# Mutating a minibinder against an LprI-like protein

The target was a bacterial lysozyme inhibitor LprI-like N-terminal domain-containing protein.

Target sequence: MLKKCLVAMIFFFMTLTSAFSDQAAWIKKSDAYKAGEMINSGTVLRAYCAPCGDTKWTDLPVKQVEVKNADAEFYQVFINGKGIDLAYVYTEQEGKWVNLAMLLGLDVSDAPKFLPEPNDADSESEVHLIDNILNQCMAKDSSNANMVNCHYEAYELWDAELNKVYNQLRVRLTPKQQKALKIAQLGWIKYRDLEFKLIGSVHGSLQGSMYKLIQAAERMDIVRERTLRLRSYTDLLEGH

Starting binder sequence: MSKAEKQREFDRFLDRYFPQLEPPERYLLRVLFKRNPGAALQYIINNYGGEKPREVELLREFVRRIRR

Backbone model:
């Protein structure tokens, strides 16, 4: 219960002030509508504006997107009812966070093309956002019980991510390739379930919270590894 | 550095600085490290931060180095 609130609080604590500006955010009609099509409700963008004083990026969860006329031929994109300067908003592409205005071909001289990496060694390398959420969860309470629960929550996030990645890959495939993907995924699900039983059998006969943590970690890792594997196919197809 | 090389260096690190680790704890650390070196670091902080603060800092530097 508290952990569900914590995840929701992380998304709801994201400030939007660093991504908002007045006339500087006005763009041509065609660019505004292209941006509106690139931004989907239910996704998370990142906001980062160094000129605004930001020292790090923040998550910007998207609940609604609107494109509105601002003045004469100029338009602005609104996210969650707030006008957005696309120069300071980032979307994830191929595991990198890319400046949205630059993806549209707009001239942006005061923002980096990619989000800066955090200076903290505990975050940001080639690890996924879910890996960072897990580590932050574990840092809040040193008990083995908390670390087990953190892995259960991360498992659910990876399961949801696997579904997203599977669908993203599928829409890029031919019908023949889609059939092969479906067959492979059904086989993997059977493998996963058998592996979960083996993990439980090997470790479950042993006493102690350590073995519960091992089981939670190994089960999560099976789903994580499959997710990243399918994502690598999408990365290949997009990179040509 | 390859994943296998990183794992071998981590095994050597544990042998040198955490020789008291029992087999299941070492196994867990190998599982965590393979996925994310930061997860292994966080586990060590949680369980050894009070009694082995120097070794924790050495691990922090180790993790920083291998992520490059």
């Amino acid at each position: 219960m508290l952990k569900k609130c914590l995840v929701a609080m992380i998304f709801f604590f994201m400030t939007l002030t660093s991504a908002f500006s007045d006339q500087a955010a006005w763009i041509k009609k065609s660019d505004a509508y292209k941006a509106g099509e690139m931004i989907n409700s239910g996704t998370v963008l990142r906001a980062y504006c160094a000129p605004c004083g930001d020292t790090k990026w923040t998550d910007l969860p998207v609940k609604q997107v609107e494109v509105k006329n601002a003045d004469a031929e100029f338009y602005q994109v609104f996210i969650n009812g707030k006008g957005i300067d696309l120069a300071y908003v980032y979307t994830e592409q191929e595991g990198k966070w890319v400046n949205l205005a630059m993806l549209l071909g707009l001239d942006v001289s005061d923002a980096p093309k990619f989000l800066p990496e955090p200076n903290d060694a505990d975050s940001e390398s080639e690890v996924h956002l879910i890996d960072n959420i897990l580590n932050q969860c574990m840092a809040k309470d040193s008990s083995n019980a908390n670390m087990v629960n953190c892995h259960y929550e991360a498992y659910e996030l990876w399961d949801a991510e696997l579904n997203k990645v599977y669908n993203q890959l599928r829409v890029r495939l031919t019908p023949k390739q889609q059939k092969a993907l479906k067959i492979a995924q059904l086989g993997w699900i059977k493998y996963r379930d058998l592996e979960f039983k083996l993990i439980g059998s090997v470790h479950g006969s042993l006493q102690g919270s350590m073995y519960k943590l091992i089981q939670a970690a190994e089960r999560m890792d099976i789903v994580r590894e499959r997710t990243l594997r399918l994502r690598s196919y999408t990365d290949l197809l997009e990179g040509h | 550095m390859s994943k296998a090389e990183k794992q071998r260096e981590f095994d050597r690190f544990l042998d040198r600085y955490f020789p008291q680790l029992e087999p299941p704890e070492r196994y867990l650390l190998r599982v965590l490290f393979k996925r994310n070196p930061g997860a292994a670091l966080q586990y060590i902080i949680n369980n050894y931060g009070g009694e082995k603060p120097r070794e924790v800092e050495l691990l922090r530097e180790f993790v920083r180095r291998i992520r490059r």

All structures and binding outcomes here were predicted by computation, and none was tested by experiment.

## 1. L28R/R35N

In the starting binder, the first baseline, Leu28 lay against the target's Met210, Leu213 and Ile214. Binder Arg35 formed a salt bridge with target Asp221 and also contacted His151, Met220 and Arg224. The mutant was a far poorer predicted binder and was discarded. It could not be placed reliably, plausibly because a charge had entered a hydrophobic patch, although losing Arg35 may have contributed.

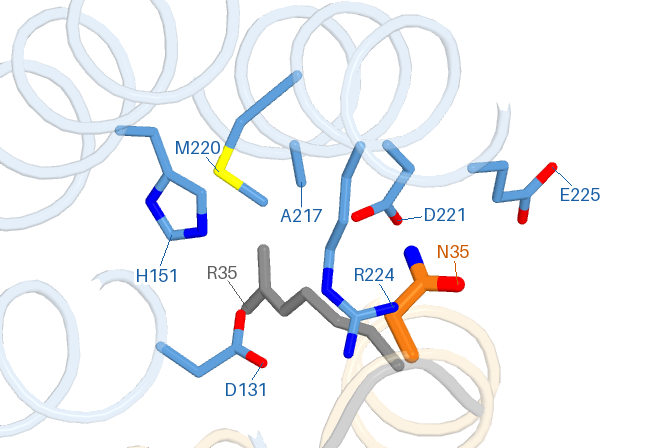
R35N overlaid on the baseline pose, with the old side chain gray, the new one orange and target residues, including Asp221 and Arg224, blue. Dashes in these pictures mark polar contacts in a single prediction; the discussion ignores those that don't recur across predictions.

## 2. E25N/R35K

Binder Glu25 rested on target Met210, while Arg35 paired with target Asp221. The modelled interface deteriorated, leaving no dependable pose. Lysine preserved the positive charge at position 35, so that charge alone was apparently insufficient to hold this mutant in place.

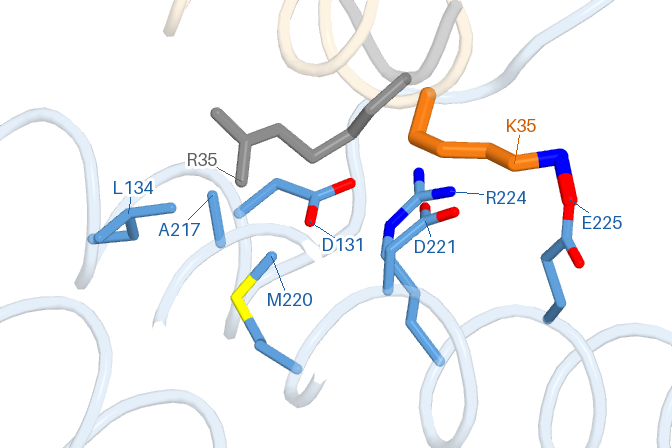
R35K near target Met220, Asp221, Arg224 and Glu225.

## 3. A39L/Y43L

In the binder's third helix, Ala39 grazed target Asn135 and Met138, and Tyr43 leaned on target Met147 and Leu213. By the model, this mutant was less likely to bind. Its placement was uncertain; crowding at position 39 or loss of the broad aromatic ring could have been responsible.

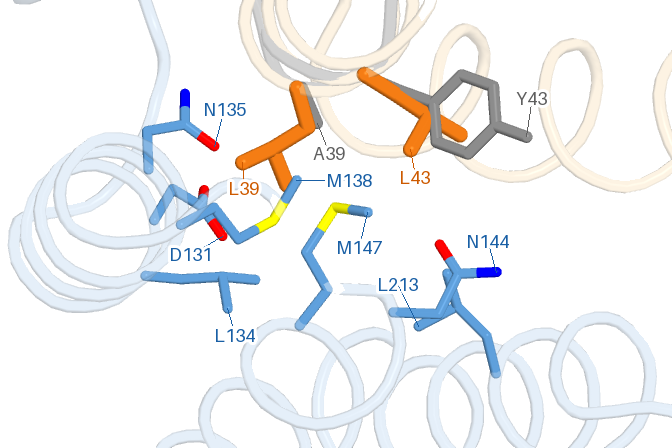
A39L/Y43L overlaid on the baseline pose, near target Asn135, Met138, Met147 and Leu213.

## 4. E25Y/L28V

Binder Glu25 and Leu28 both touched target Met210, with the leucine also reaching Leu213 and Ile214. The mutant was far inferior by the score and had no convincing pose. Valine, though hydrophobic, is shorter than leucine and less suited to a helix, but its effect could not be separated from the tyrosine's.

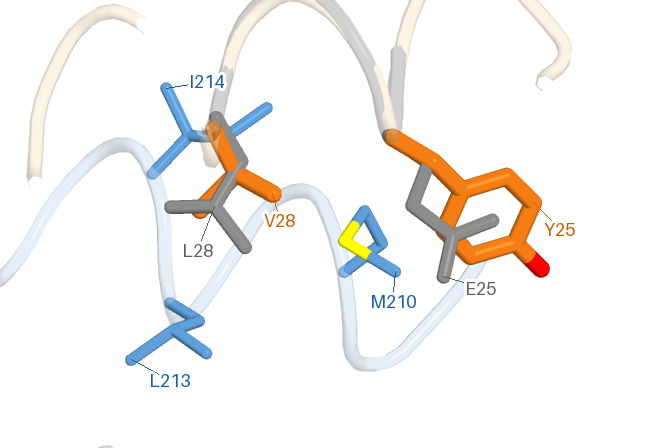
E25Y/L28V overlaid on the baseline pose, beside target Met210, Leu213 and Ile214.

## 5. P24T/G38Q

Binder Pro24 sat against target Tyr211, and Gly38 lightly touched target Asn135. The mutant was expected to be a weaker binder. No clear arrangement emerged. Proline rings stack well on aromatic side chains, so losing that pairing was one possible cause, and added bulk at position 38 another.

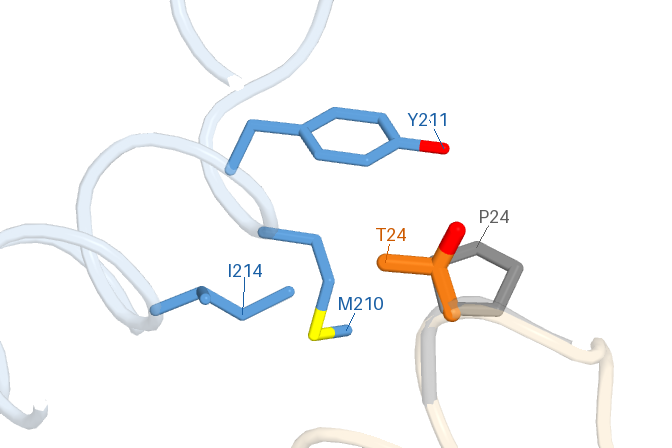
P24T overlaid on the baseline pose, near target Met210, Tyr211 and Ile214.

## 6. N47M

Asn47, in the binder's third helix, skimmed target Asn144 and Met147. The modelled interface improved, and the mutant became the baseline. Met47 only brushed the same residues and Ser142, so its own contacts explained little. Elsewhere, binder Val31 gained contact with target Ala217, while Arg35 traded its salt bridge with target Asp221 for one with Glu225. The benefit may have been indirect.

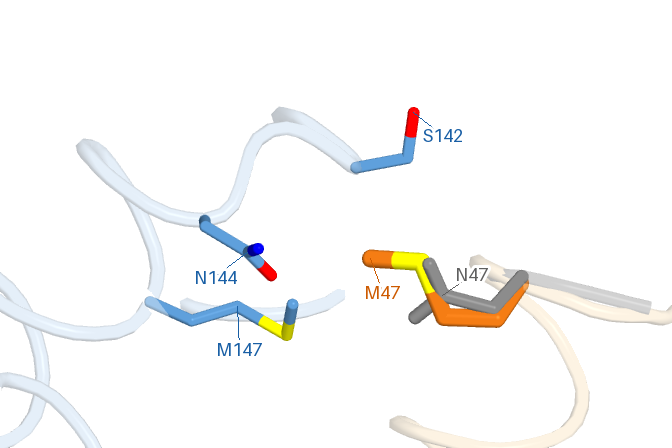
N47M beside target Ser142, Asn144 and Met147.

## 7. A39G/R67F

Binder Ala39 made a backbone hydrogen bond with target Asn135, and Arg67 grazed target Glu124, Ser125 and Glu126. The result was a poorer predicted binder. The pose shifted, Gly39 lost the hydrogen bond, and Phe67 found no lasting partner. Glycine may have loosened the helix, or removing a positive charge near acidic residues may have mattered.

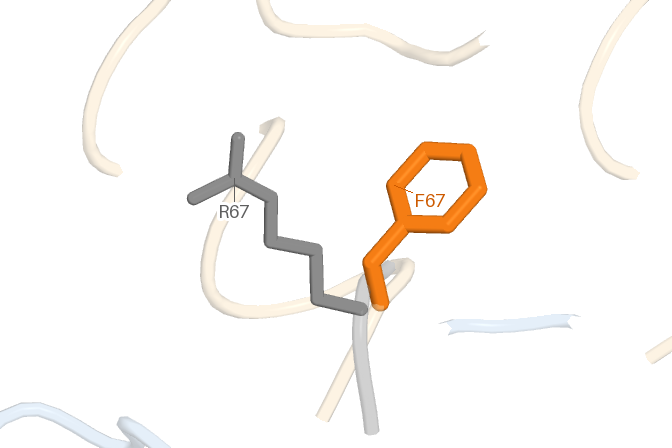
R67F, with the baseline overlaid on the new pose and no target residue close enough to draw.

## 8. V31K/M47R

Binder Val31 nestled against target Ala217 and Glu218, while Met47 lay loosely by target Ser142, Asn144 and Met147. By the score, the mutant was inferior. Arg47 hydrogen-bonded to Asn144 and the Ser142 backbone, but the binder moved and Lys31 lacked the Ala217 contact. The new bonds perhaps failed to offset the loss of a compact nonpolar fit.

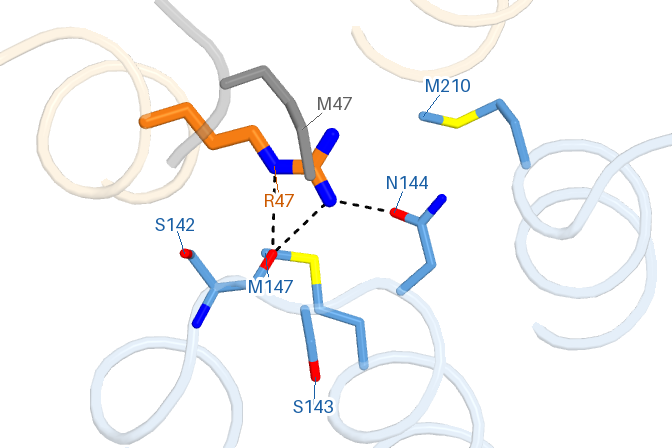
M47R near target Ser142, Asn144 and Met147.

## 9. L28N

This mutation changed only binder Leu28, which covered target Met210, Leu213 and Ile214. The modelled interface deteriorated sharply, and no trustworthy pose remained. Asparagine is close to leucine in size but polar, suggesting that this patch needed a hydrophobic partner. Position 28 could therefore also have accounted for the large losses in mutants 1 and 4.

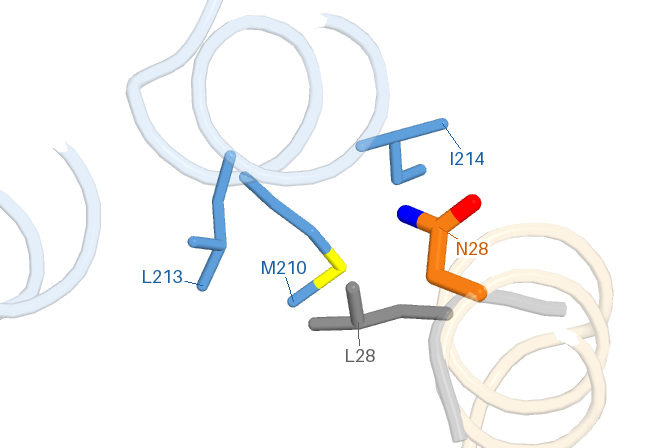
L28N overlaid on the baseline pose, facing target Met210, Leu213 and Ile214.

## 10. L32I/R67Y

Binder Leu32 made marginal contact with target His151 and Ala217, as Arg67 did with target Glu124 through Glu126. The model judged the mutant less likely to bind. Ile32 kept the light contacts and Tyr67 settled on target Val127, but binder Val31 lost Ala217. Isoleucine, which branches close to the backbone, may have disturbed its neighbour.

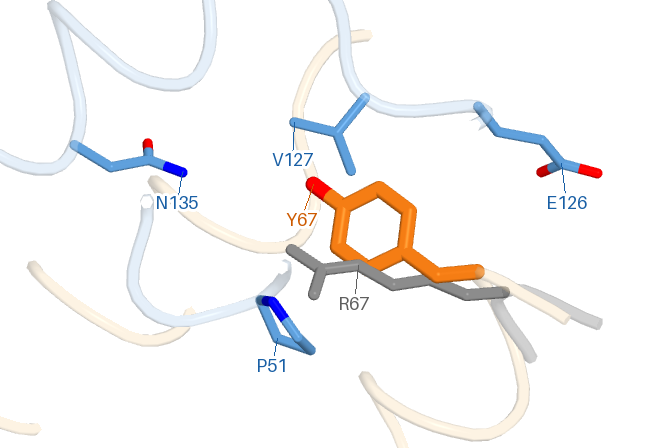
R67Y near target Glu126, Val127 and Asn135, with the baseline overlaid on the new pose.

## 11. K3E/R35W

Binder Lys3 had no persistent target contact. Arg35 lay along target Asp221, Arg224 and Glu225, pairing with the glutamate but approaching the like charge of Arg224. The mutant was expected to be a stronger binder, and both mutations were carried forward. Trp35 touched the same residues, kept a backbone hydrogen bond to Arg224 and hydrogen-bonded to Glu225. Relief of repulsion was a likely reason, although Glu3, still without a partner, could have contributed.

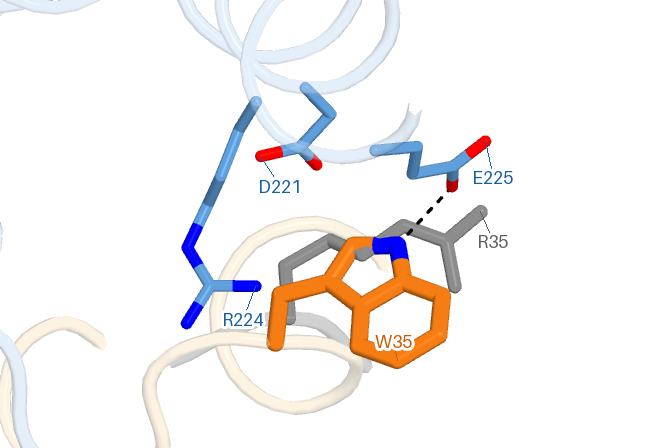
R35W beside target Asp221, Arg224 and Glu225, with the previous baseline overlaid on the new pose.

## 12. N36S/R67P

Asn36, in a binder loop, hydrogen-bonded to target Asn135 and the backbone of Asp131. Binder Arg67 brushed target Glu126, Val127 and Asn135. A much poorer predicted binder resulted. In the altered pose, Ser36 made neither bond, Pro67 had no stable contact, and Trp35 lost its bond to target Glu225. Serine was probably too short, and proline may have distorted the end of the fourth helix.

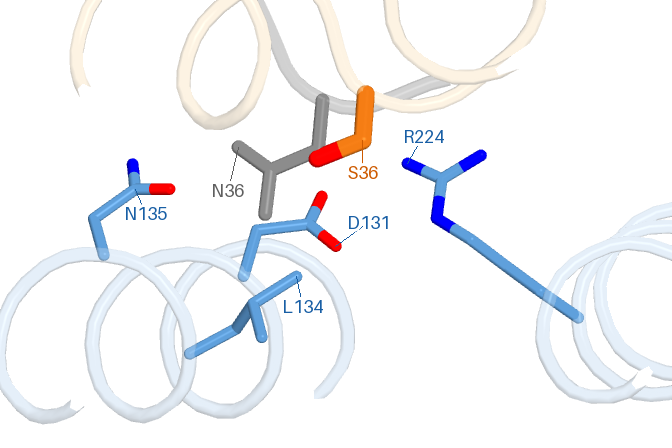
N36S near target Asp131, Asn135 and Arg224.

## 13. Y27Q/L28W

Binder Tyr27 rested on target His203 and Ile214 and hydrogen-bonded to Glu218, while Leu28 occupied the adjoining hydrophobic patch. The mutant was far less likely to bind, by the model, and its position was unresolved. Tryptophan may have been too large for the patch, and glutamine lacked the tyrosine's aromatic surface.

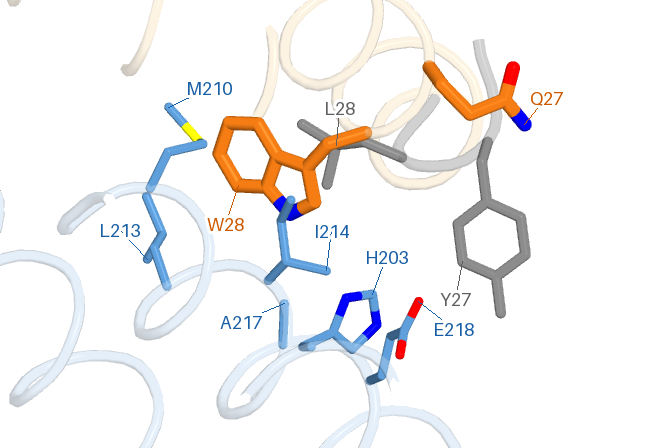
Y27Q/L28W near target His203, Met210, Leu213, Ile214 and Glu218.

## 14. V31N/N46F

Binder Val31 contacted target Ala217 and Glu218; Asn46 touched target Ser142 and hydrogen-bonded to the Met138 backbone. The mutant was expected to be a much weaker binder. It had no reliable pose. Either a polar group at position 31 or a ring unable to make the hydrogen bond at position 46 could have explained the loss.

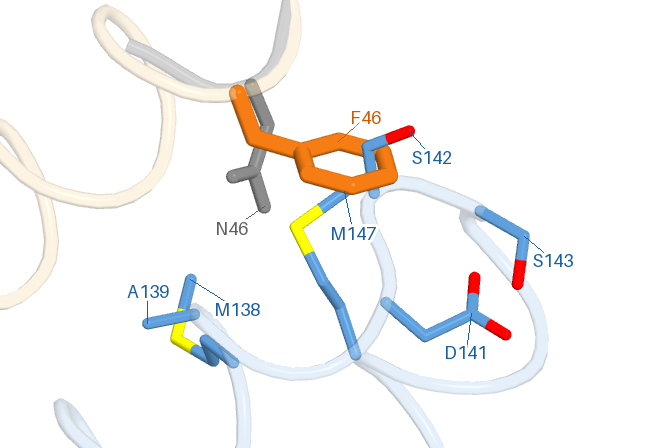
N46F overlaid on the baseline pose, near target Met138, Ala139 and Ser142.

## 15. V31H

Here binder Val31, seated on target Ala217 and Glu218, was mutated alone. The mutant proved far inferior by the score. His31 kept both contacts and added a hydrogen bond to target Asp221, but binder Glu25 lost target Met210, and Trp35 lost its bond to target Glu225. The larger, more polar ring seemed to gain one interaction at the expense of the surrounding fit.

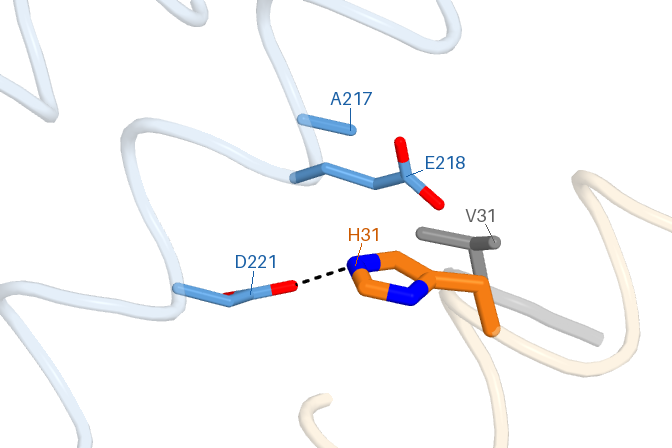
V31H beside target Ala217, Glu218 and Asp221.

## 16. Q7M/W35S

Binder Gln7 had no regular target partner, whereas Trp35 spread over target Asp221, Arg224 and Glu225. The mutant was a better predicted binder and became the baseline. Ser35 retained the contact and backbone hydrogen bond with Arg224 and gained a hydrogen bond to Asp221, suggesting that bulk was unnecessary here. Met7 remained off the interface, though its contribution was not isolated.

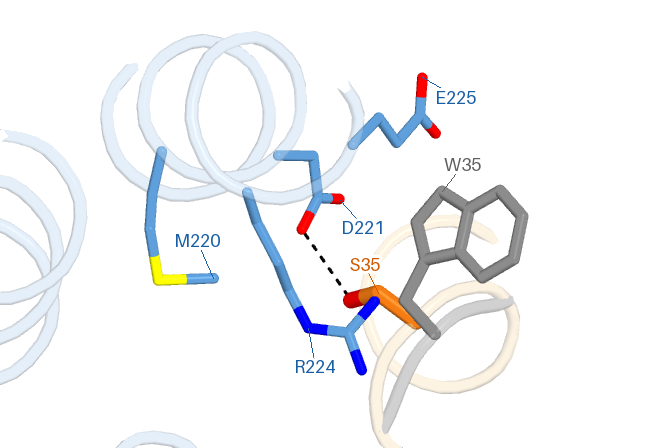
W35S among target Met220, Asp221, Arg224 and Glu225.

## What the predictions favored

The best design was mutant 16, which carried K3E/Q7M/R35S/N47M and was far superior to the starting binder by the score.

Final sequence: MSEAEKMREFDRFLDRYFPQLEPPERYLLRVLFKSNPGAALQYIINMYGGEKPREVELLREFVRRIRR

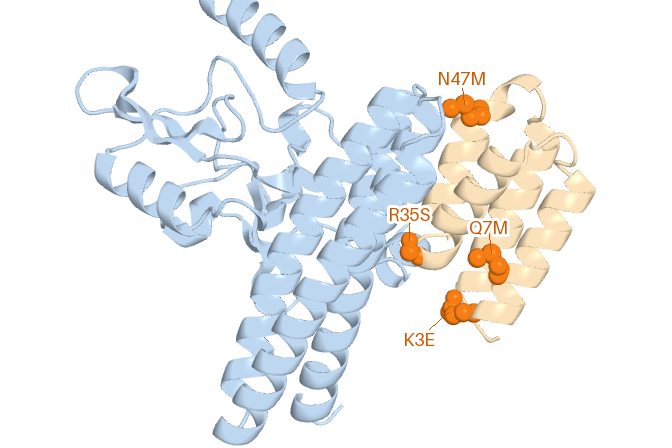
The final complex, with the target pale blue, the binder pale orange and side chains that differ from the start as orange spheres.

The predictions favored closely fitted hydrophobic side chains on the binder's second helix: Leu28 against target Leu213 and Ile214, and Val31 against target Ala217 and Glu218. Single mutations supported both, as well as methionine over asparagine at peripheral position 47.

Paired mutations gave less direct support for keeping the rings of binder Pro24, Tyr27 and Tyr43, and the hydrogen bonds of Asn36, Ala39 and Asn46 to target Asp131, Asn135 and Met138. At binder position 35, amid the mixed charges of target Asp221, Arg224 and Glu225, the preferred designs carried serine or tryptophan, both uncharged hydrogen-bond donors.

The predictions argued against polar or differently sized side chains at positions 28 and 31 and, more tentatively, against introducing glycine or proline into the helices. An added hydrogen bond was not favored when existing packing was lost with it.